A phenylalanine sits in a loop of the target, an SH3 domain-containing protein from Cyanobacteriota, with a glutamate just before it and a proline two residues on. The binder being designed against this protein is a nanobody.

Target sequence: MAFLVPMPAAQAQTPVLDLCPQATWTRGFNIGEFIPINPSQYWQSEVMTATPLRRSYGYEGEVVSTLSAGARLTIRGEVWDAGCNQWMAVEINGSRQFVHGHALRKL

Starting nanobody: EVKLVESGGGLVQPGGSLRLSCAASGSSISTWRMGWYRQTPGKQRDLVADIKSDGRTRYGDSVKGRFTISRDNTKNTVYLQMNSLKPEDTAVYYCYGLDKDQGDYWGQGTQVTVSS

Structure prediction before any mutation:
């Protein structure tokens, strides 16, 4: 007989800084949570090496295309996963999509 | 067109209080996560507070106990009550809204200056 156990609320709210203490700018945000950038402070980034563009953050996110080296992106925010990876959010054709932060350099 | 407009900023002495308002137009905010960031020149921006559609709140460590966020969905407005203000609270305060699907909306900002 299968039995479902409710998830405790504390398990859904792991601070980024608990797992990724050097990411000090993420203070107050949790793993998996969108961390927005004020539009007046959006920055441009360039893809350094060909990298997947994903529908959802994380390595399990569905790959929707591959970004070529030299592609330029406007960064709108970020999400951190439990493996301490930074996923940068971009808008492509009206949709928010994600790219691994290590593939980008800030312009 | 969705717009967020902040008001209520100004100059205040240390220990004083201010109430910021963020009025939304162009969409109902009833299902959105709404919040406040602040930006001090030369420093990282801070999460000040946010409030989910179900009323749950979150506060930055430096403002917890002094600031209170609230929402009035009938007025399509979010408020930030700021008490016991300190010089380090001096910043431009930005209202933001995050709808469930993908929308992120920002106000133009309102200056708060805490100075003796």
């Amino acid at each position: 007989m299968a039995f479902l156990v409710p998830m405790p609320a504390a398990q859904a709210q792991t601070p980024v800084l608990d797992l990724c203490p050097q990411a000090t700018w993420t203070r107050g945000f949790n793993i998996g949570e969108f961390i927005p950038i004020n539009p007046s402070q959006y920055w441009q980034s360039e893809v350094m090496t060909a990298t997947p563009l994903r529908r959802s953050y994380g390595y399990e996110g569905e790959v929707v295309s591959t970004l070529s080296a030299g592609a330029r992106l406007t960064i709108r925010g970020e999400v951190w996963d439990a493996g301490c990876n930074q996923w940068m959010a971009v808008e492509i054709n009206g949709s928010r999509q994600f790219v691994h932060g290590h593939a980008l350099r800030k312009l | 067109e969705v717009k967020l407009v902040e008001s209520g900023g100004g100059l205040v002495q240390p220990g004083g209080s201010l109430r910021l308002s963020c009025a939304a137009s162009g969409s109902s905010i009833s299902t959105w996560r709404m919040g406040w960031y602040r930006q001090t020149p030369g420093k990282q921006r801070d999460l000040v507070a946010d409030i989910k559609s179900d009323g749950r709140t979150r506060y930055g460590d430096s403002v917890k106990g002094r600031f209170t966020i609230s929402r009035d969905n009938t007025k399509n407005t979010v408020y930030l009550q700021m008490n016991s203000l300190k010089p380090e609270d001096t910043a431009v305060y930005y209202c933001y809204g995050l709808d469930k699907d993908q929308g992120d909306y920002w106000g133009q900002g309102t200056q708060v200056t805490v100075s003796s």

All structures and binding outcomes here come from computation, and none is measured. Numbering runs sequentially along each chain, not by an antibody scheme. Each step modifies the reference, the best design so far, which is initially the starting nanobody.

Step 1 is R33Y. Versus the reference, this variant is probably the weaker binder. A CDR1 arginine gives way to a neutral aromatic ring, but neither design can be placed reliably on the target, so no contacts explain the decline.

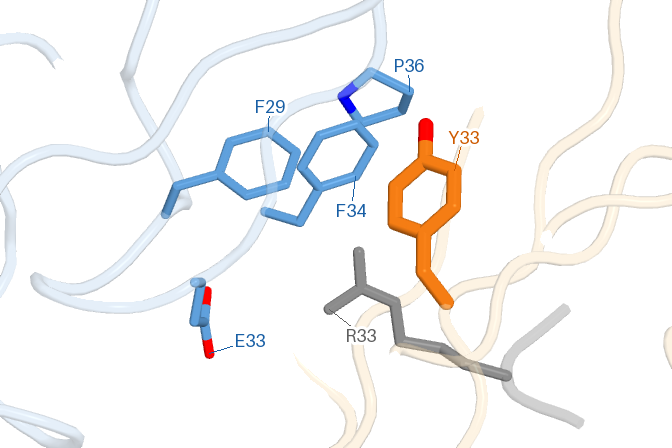
R33Y near target Phe29, Glu33 and Phe34, with the old side chain gray, the new one orange and target residues blue. Here and below, any dashes link polar atoms that lie close in one sampled model; the text counts only contacts that most of the models share.

Step 2 is D104W. With it present, the binder's hold is expected to loosen. A small acid in CDR3 becomes a bulky indole, and the binding geometry remains unresolved.

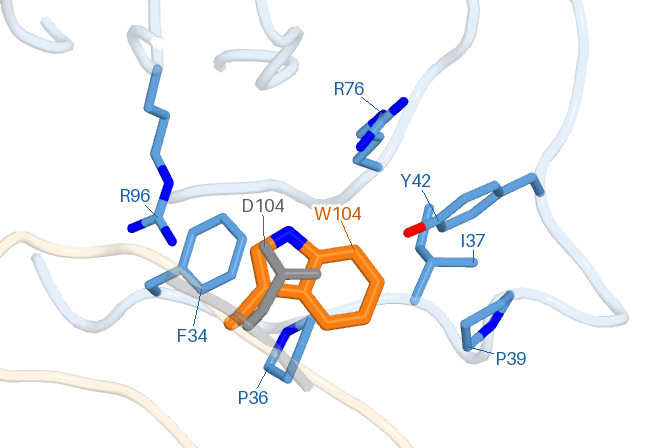
D104W with target Phe34, Tyr42, Arg76 and Arg96.

Following Y96W in step 3, the nanobody is predicted to bind more weakly. Enlarging this CDR3 ring does not settle the binder onto the target, leaving no interface to interpret.

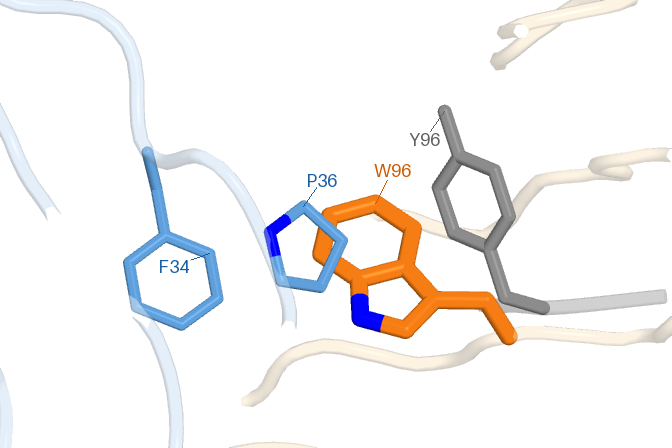
Y96W with target Phe34 and Pro36.

Step 4, R33M against the reference: weaker, by prediction. Methionine keeps a long, flexible chain in CDR1 but drops the charge. Placement is still uncertain.

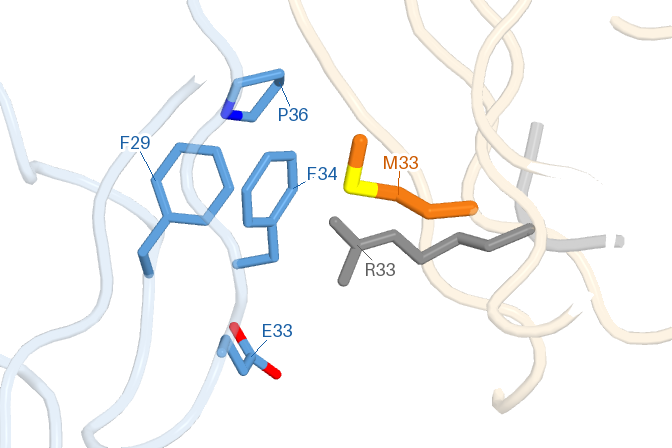
R33M with target Phe29, Glu33 and Phe34.

Introduced in step 5, L98S compromises the predicted affinity. A hydrophobic CDR3 side chain becomes small and polar, again without a dependable model of the complex. The starting nanobody remains the reference.

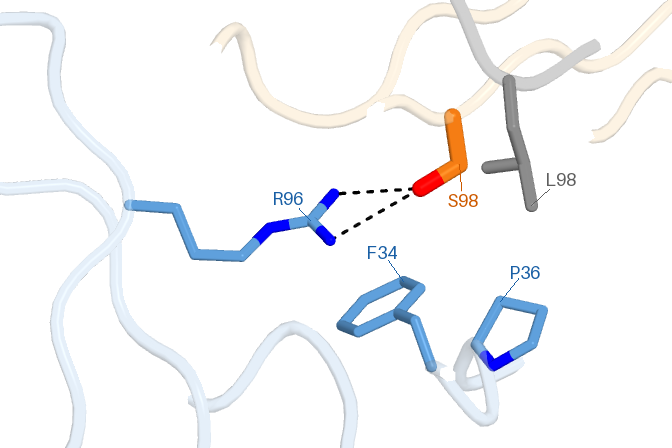
L98S with target Phe34, Pro36 and Arg96.

Step 6 is L98I+Q102W+G103K. Versus the reference, this variant is probably a much stronger binder. A well-defined complex now appears, with all three CDR3 substitutions at the interface. Ile98 rests against target Phe34 and Pro36. Trp102 nestles among target Phe34, Tyr57, Arg96 and Phe98, and its backbone hydrogen-bonds to that arginine. Lys103 forms a salt bridge with target Glu91 and a hydrogen bond to the backbone of target Gly94.

An indole plausibly suits this aromatic cluster better than glutamine does, and lysine offers reach and charge that glycine lacks. The three arrive together, however, so the gain belongs to the set, which becomes the reference.

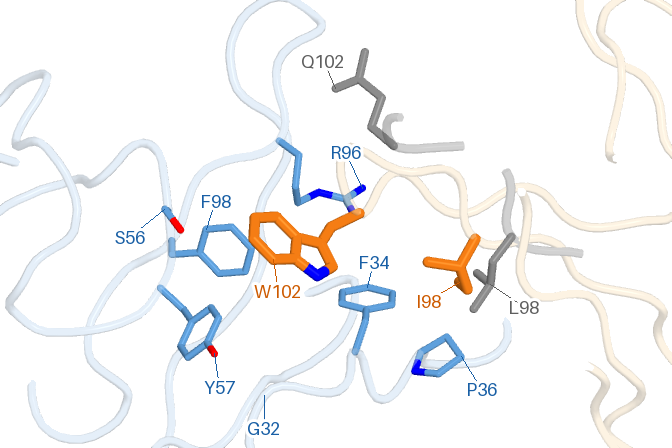
Q102W and L98I with target Phe34, Pro36, Tyr57, Arg96 and Phe98.

Step 7 is R58K+Y96K+D101L. With these present, the modelled hold loosens sharply. In the reference, CDR2 Arg58 pairs with target Glu33, lies against Phe29 and hydrogen-bonds to the Gly28 backbone. Binder Tyr96 covers target Pro36, while binder Asp101 only grazes target Arg96. The variant has no settled position. Putting a charge where a ring meets proline is a possible cause, though the substitutions are not separated here.

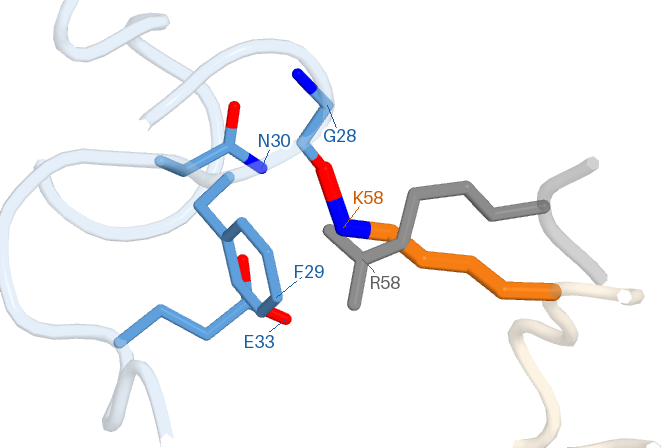
R58K with target Gly28, Phe29 and Glu33.

Following R33K+K103H+D104Q in step 8, the nanobody is predicted to bind far more weakly. Beforehand, binder Arg33 hydrogen-bonds to the backbone of target Phe34, and binder Lys103 engages target Glu91 and Gly94. Binder Asp104 touches target Phe34, hydrogen-bonds to Tyr42 and forms salt bridges with Arg76 and Arg96. Afterwards the complex is unresolved. Glutamine and a mostly neutral histidine would give up these charge pairs, which may explain the loss, although the shorter side chain at 33 could contribute.

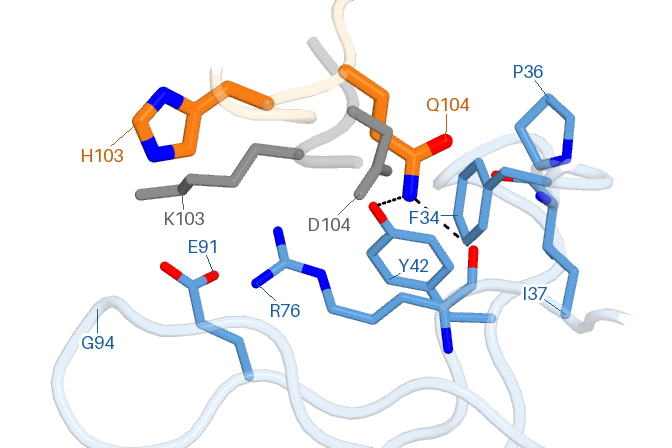
D104Q and K103H with target Phe34, Tyr42, Arg76, Glu91 and Gly94.

Step 9, D104V against the reference: far weaker, as computed. Valine can neither pair with target Arg76 and Arg96 nor hydrogen-bond through its side chain to target Tyr42, and the binder loses its defined placement. This single substitution suggests that the aspartate's polar contacts matter.

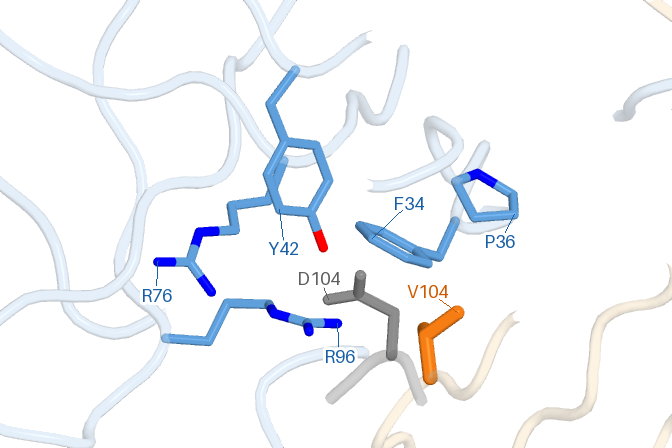
D104V with target Phe34, Tyr42, Arg76 and Arg96.

Introduced in step 10, Y96W improves the predicted affinity. Where tyrosine meets only target Pro36, tryptophan spans Pro36 and Phe34. Some contacts lapse: binder Gln39 with target Gln41, binder Arg45 with target Ile37, and binder Ile98 with target Pro36. Broader aromatic coverage apparently outweighs them, and Trp96 is carried forward. The same substitution is unfavorable in step 3, so its benefit seems to depend on the CDR3 residues gained in step 6.

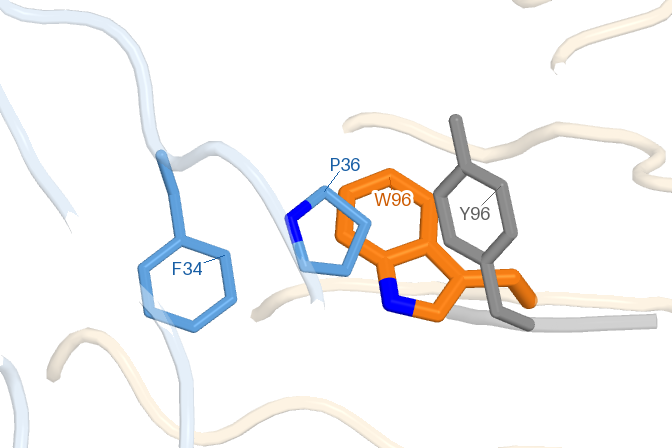
Y96W with target Phe34 and Pro36.

Step 11 is D104S. Versus the reference, this variant is probably the weaker binder by a wide margin. Binder Asp104 now lies against target Phe34 and pairs with target Arg96, whereas the serine variant finds no reliable fit. A small polar side chain appears insufficient without the charge.

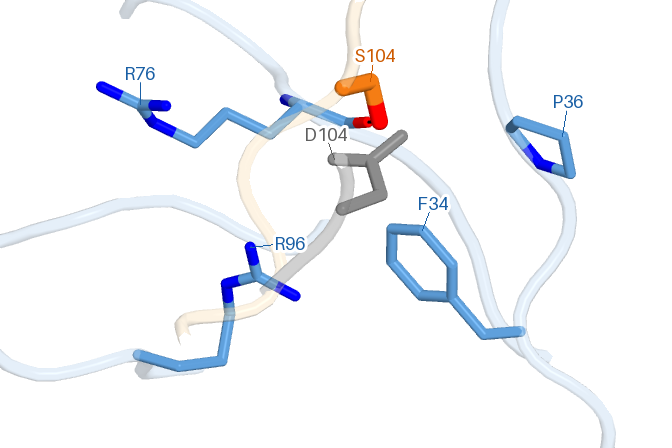
D104S with target Phe34, Arg76 and Arg96.

Step 12 is R56F+R58T+I98R. Once these are in place, the hold is expected to loosen greatly. In the reference, CDR2 Arg56 merely brushes target Gln13, binder Arg58 engages target Gly28 and Glu33, and binder Ile98 leans on target Phe34. The variant cannot be positioned with confidence. Threonine cannot keep the salt bridge, and arginine at 98 brings charge into a nonpolar contact. Either could be costly, and an effect of R56F is not excluded.

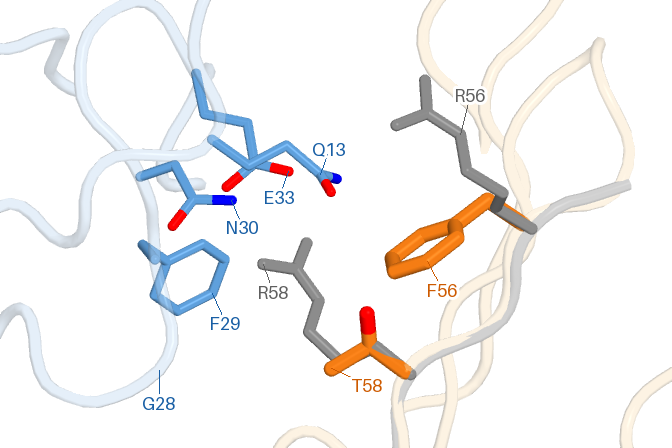
R58T and R56F, laid onto the reference pose, with target Gln13, Gly28, Phe29 and Glu33.

Following R33Y in step 13, the nanobody is predicted to bind much more weakly. Binder Arg33 lies along target Glu33 and hydrogen-bonds to the backbone of target Phe34. With tyrosine, no dependable complex emerges. A flexible, positive hydrogen-bond donor probably suits this spot beside an acid, consistent with the declines for tyrosine and methionine in the starting design.

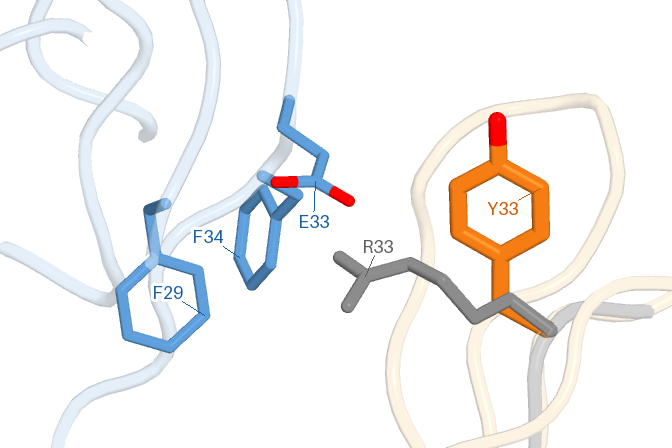
R33Y, laid onto the reference pose, with target Phe29, Glu33 and Phe34.

Step 14, W96Y+I98L+W102F against the reference: much weaker in the model. The complex stays defined, so the losses are visible. Binder Tyr96 keeps target Pro36 but loses Phe34, which binder Leu98 still touches. Binder Phe102 retains target Tyr57 and the backbone hydrogen bond to Arg96, but no longer packs against Phe34, Arg96 or Phe98. Binder Arg33 also loses its packing with target Glu33, and binder Lys103 its bond to target Gly94. The substitutions look conservative, yet together they seem to leave the aromatic surface poorly covered.

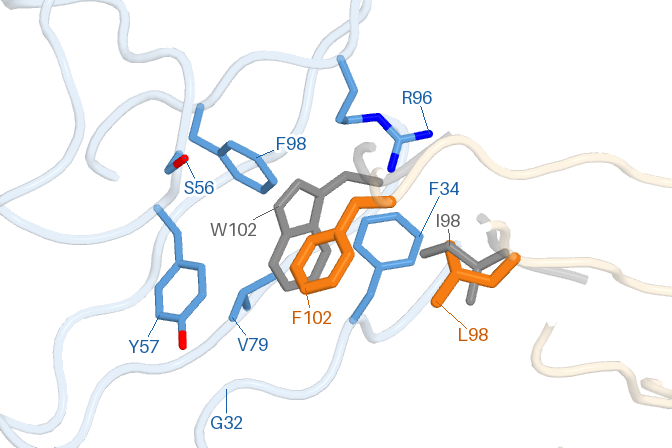
W102F and I98L with target Phe34, Tyr57, Arg96 and Phe98.

Introduced in step 15, R58K gives a better computed affinity. Lysine preserves both the hydrogen bond to the target's Gly28 backbone and the salt bridge with its Glu33, and binder Lys52 gains a salt bridge to the same glutamate. The smaller charged head may leave room for both CDR2 lysines around one carboxylate. Lys58 joins the reference. This hints that the loss in step 7 comes from the accompanying substitutions, though the background differs.

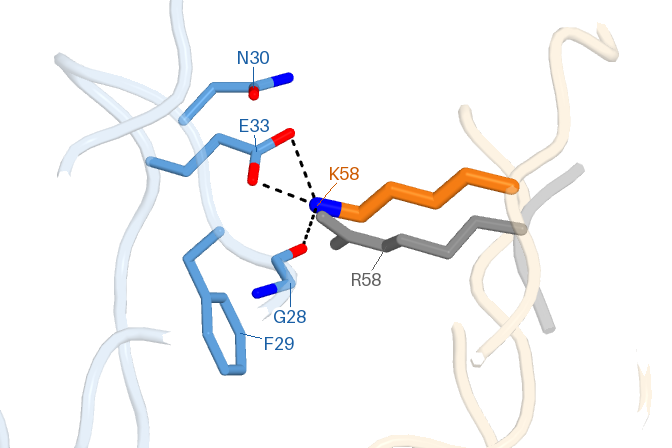
R58K with target Gly28, Phe29, Asn30 and Glu33.

Step 16 is D104N. Versus the reference, this variant is probably a far weaker binder. Asparagine nearly matches the shape of the aspartate that touches target Phe34, but it cannot form the salt bridge to target Arg96, and the binder's position becomes uncertain. This is the clearest sign that charge matters at 104, and it fits the results with tryptophan, valine, serine and glutamine.

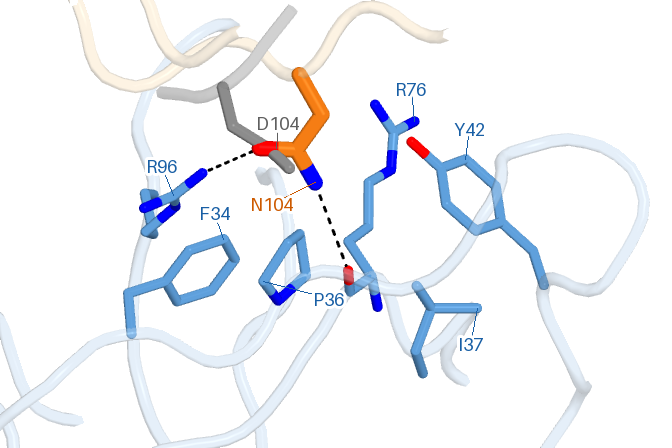
D104N with target Phe34, Tyr42, Arg76 and Arg96.

Step 17 is W102I. With isoleucine present, the predicted hold loosens severely. Binder Trp102 spans target Phe34, Tyr57, Arg96 and Phe98, while the variant yields no trustworthy arrangement. Hydrophobicity alone seems inadequate. Taken with the reduced reach of phenylalanine in step 14, this points to a need for a broad, flat ring system.

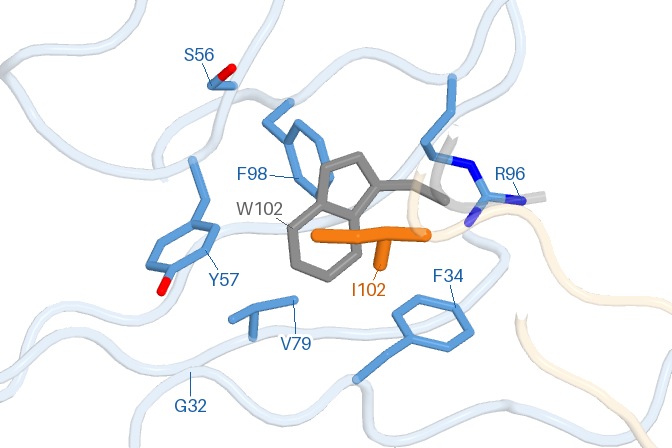
W102I with target Phe34, Tyr57, Arg96 and Phe98.

The best design overall is the reference from step 15, carrying R58K+Y96W+L98I+Q102W+G103K. It has a confidently modelled interface and is predicted to bind far better than the start.

Final nanobody: EVKLVESGGGLVQPGGSLRLSCAASGSSISTWRMGWYRQTPGKQRDLVADIKSDGRTKYGDSVKGRFTISRDNTKNTVYLQMNSLKPEDTAVYYCWGIDKDWKDYWGQGTQVTVSS

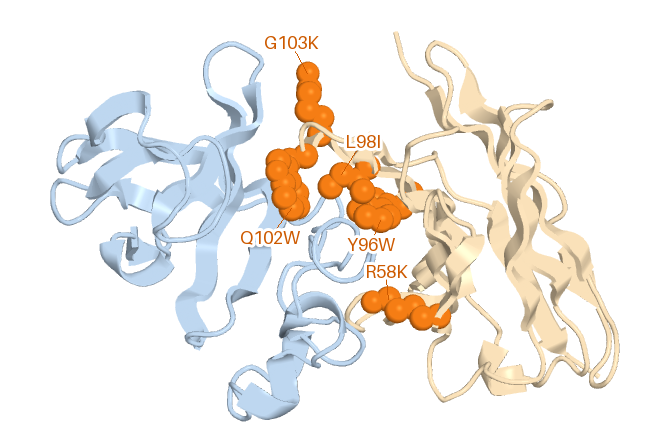
The final complex, with the target pale blue, the binder pale orange and side chains that differ from the start as orange spheres.

The predictions favor a binder that surrounds target Phe34 with CDR3. Tryptophan at binder position 102 reaches from that ring to target Tyr57, Arg96 and Phe98. Tryptophan at 96 covers target Phe34 and Pro36, and isoleucine at 98 adds nonpolar contact, though its contribution is never isolated. The framework, left unvaried, extends the surface: Tyr37 and Leu47 meet target Phe29, Tyr37 and Trp106 meet target Pro36, Trp106 also reaches target Pro39, and Gln39 hydrogen-bonds to target Asn38.

Around this core, the predictions favor matched charges and hydrogen bonds: binder Asp104 for target Arg96, binder Lys103 for target Glu91, binder Lys52 and Lys58 for target Glu33, and binder Arg33 for the backbone of target Phe34. They argue against neutralizing binder position 104, shrinking the ring at 102 or replacing the arginine at 33. On the less direct evidence of combined substitutions, they also favor keeping positive charge out of binder positions 96 and 98, where the target presents a nonpolar surface.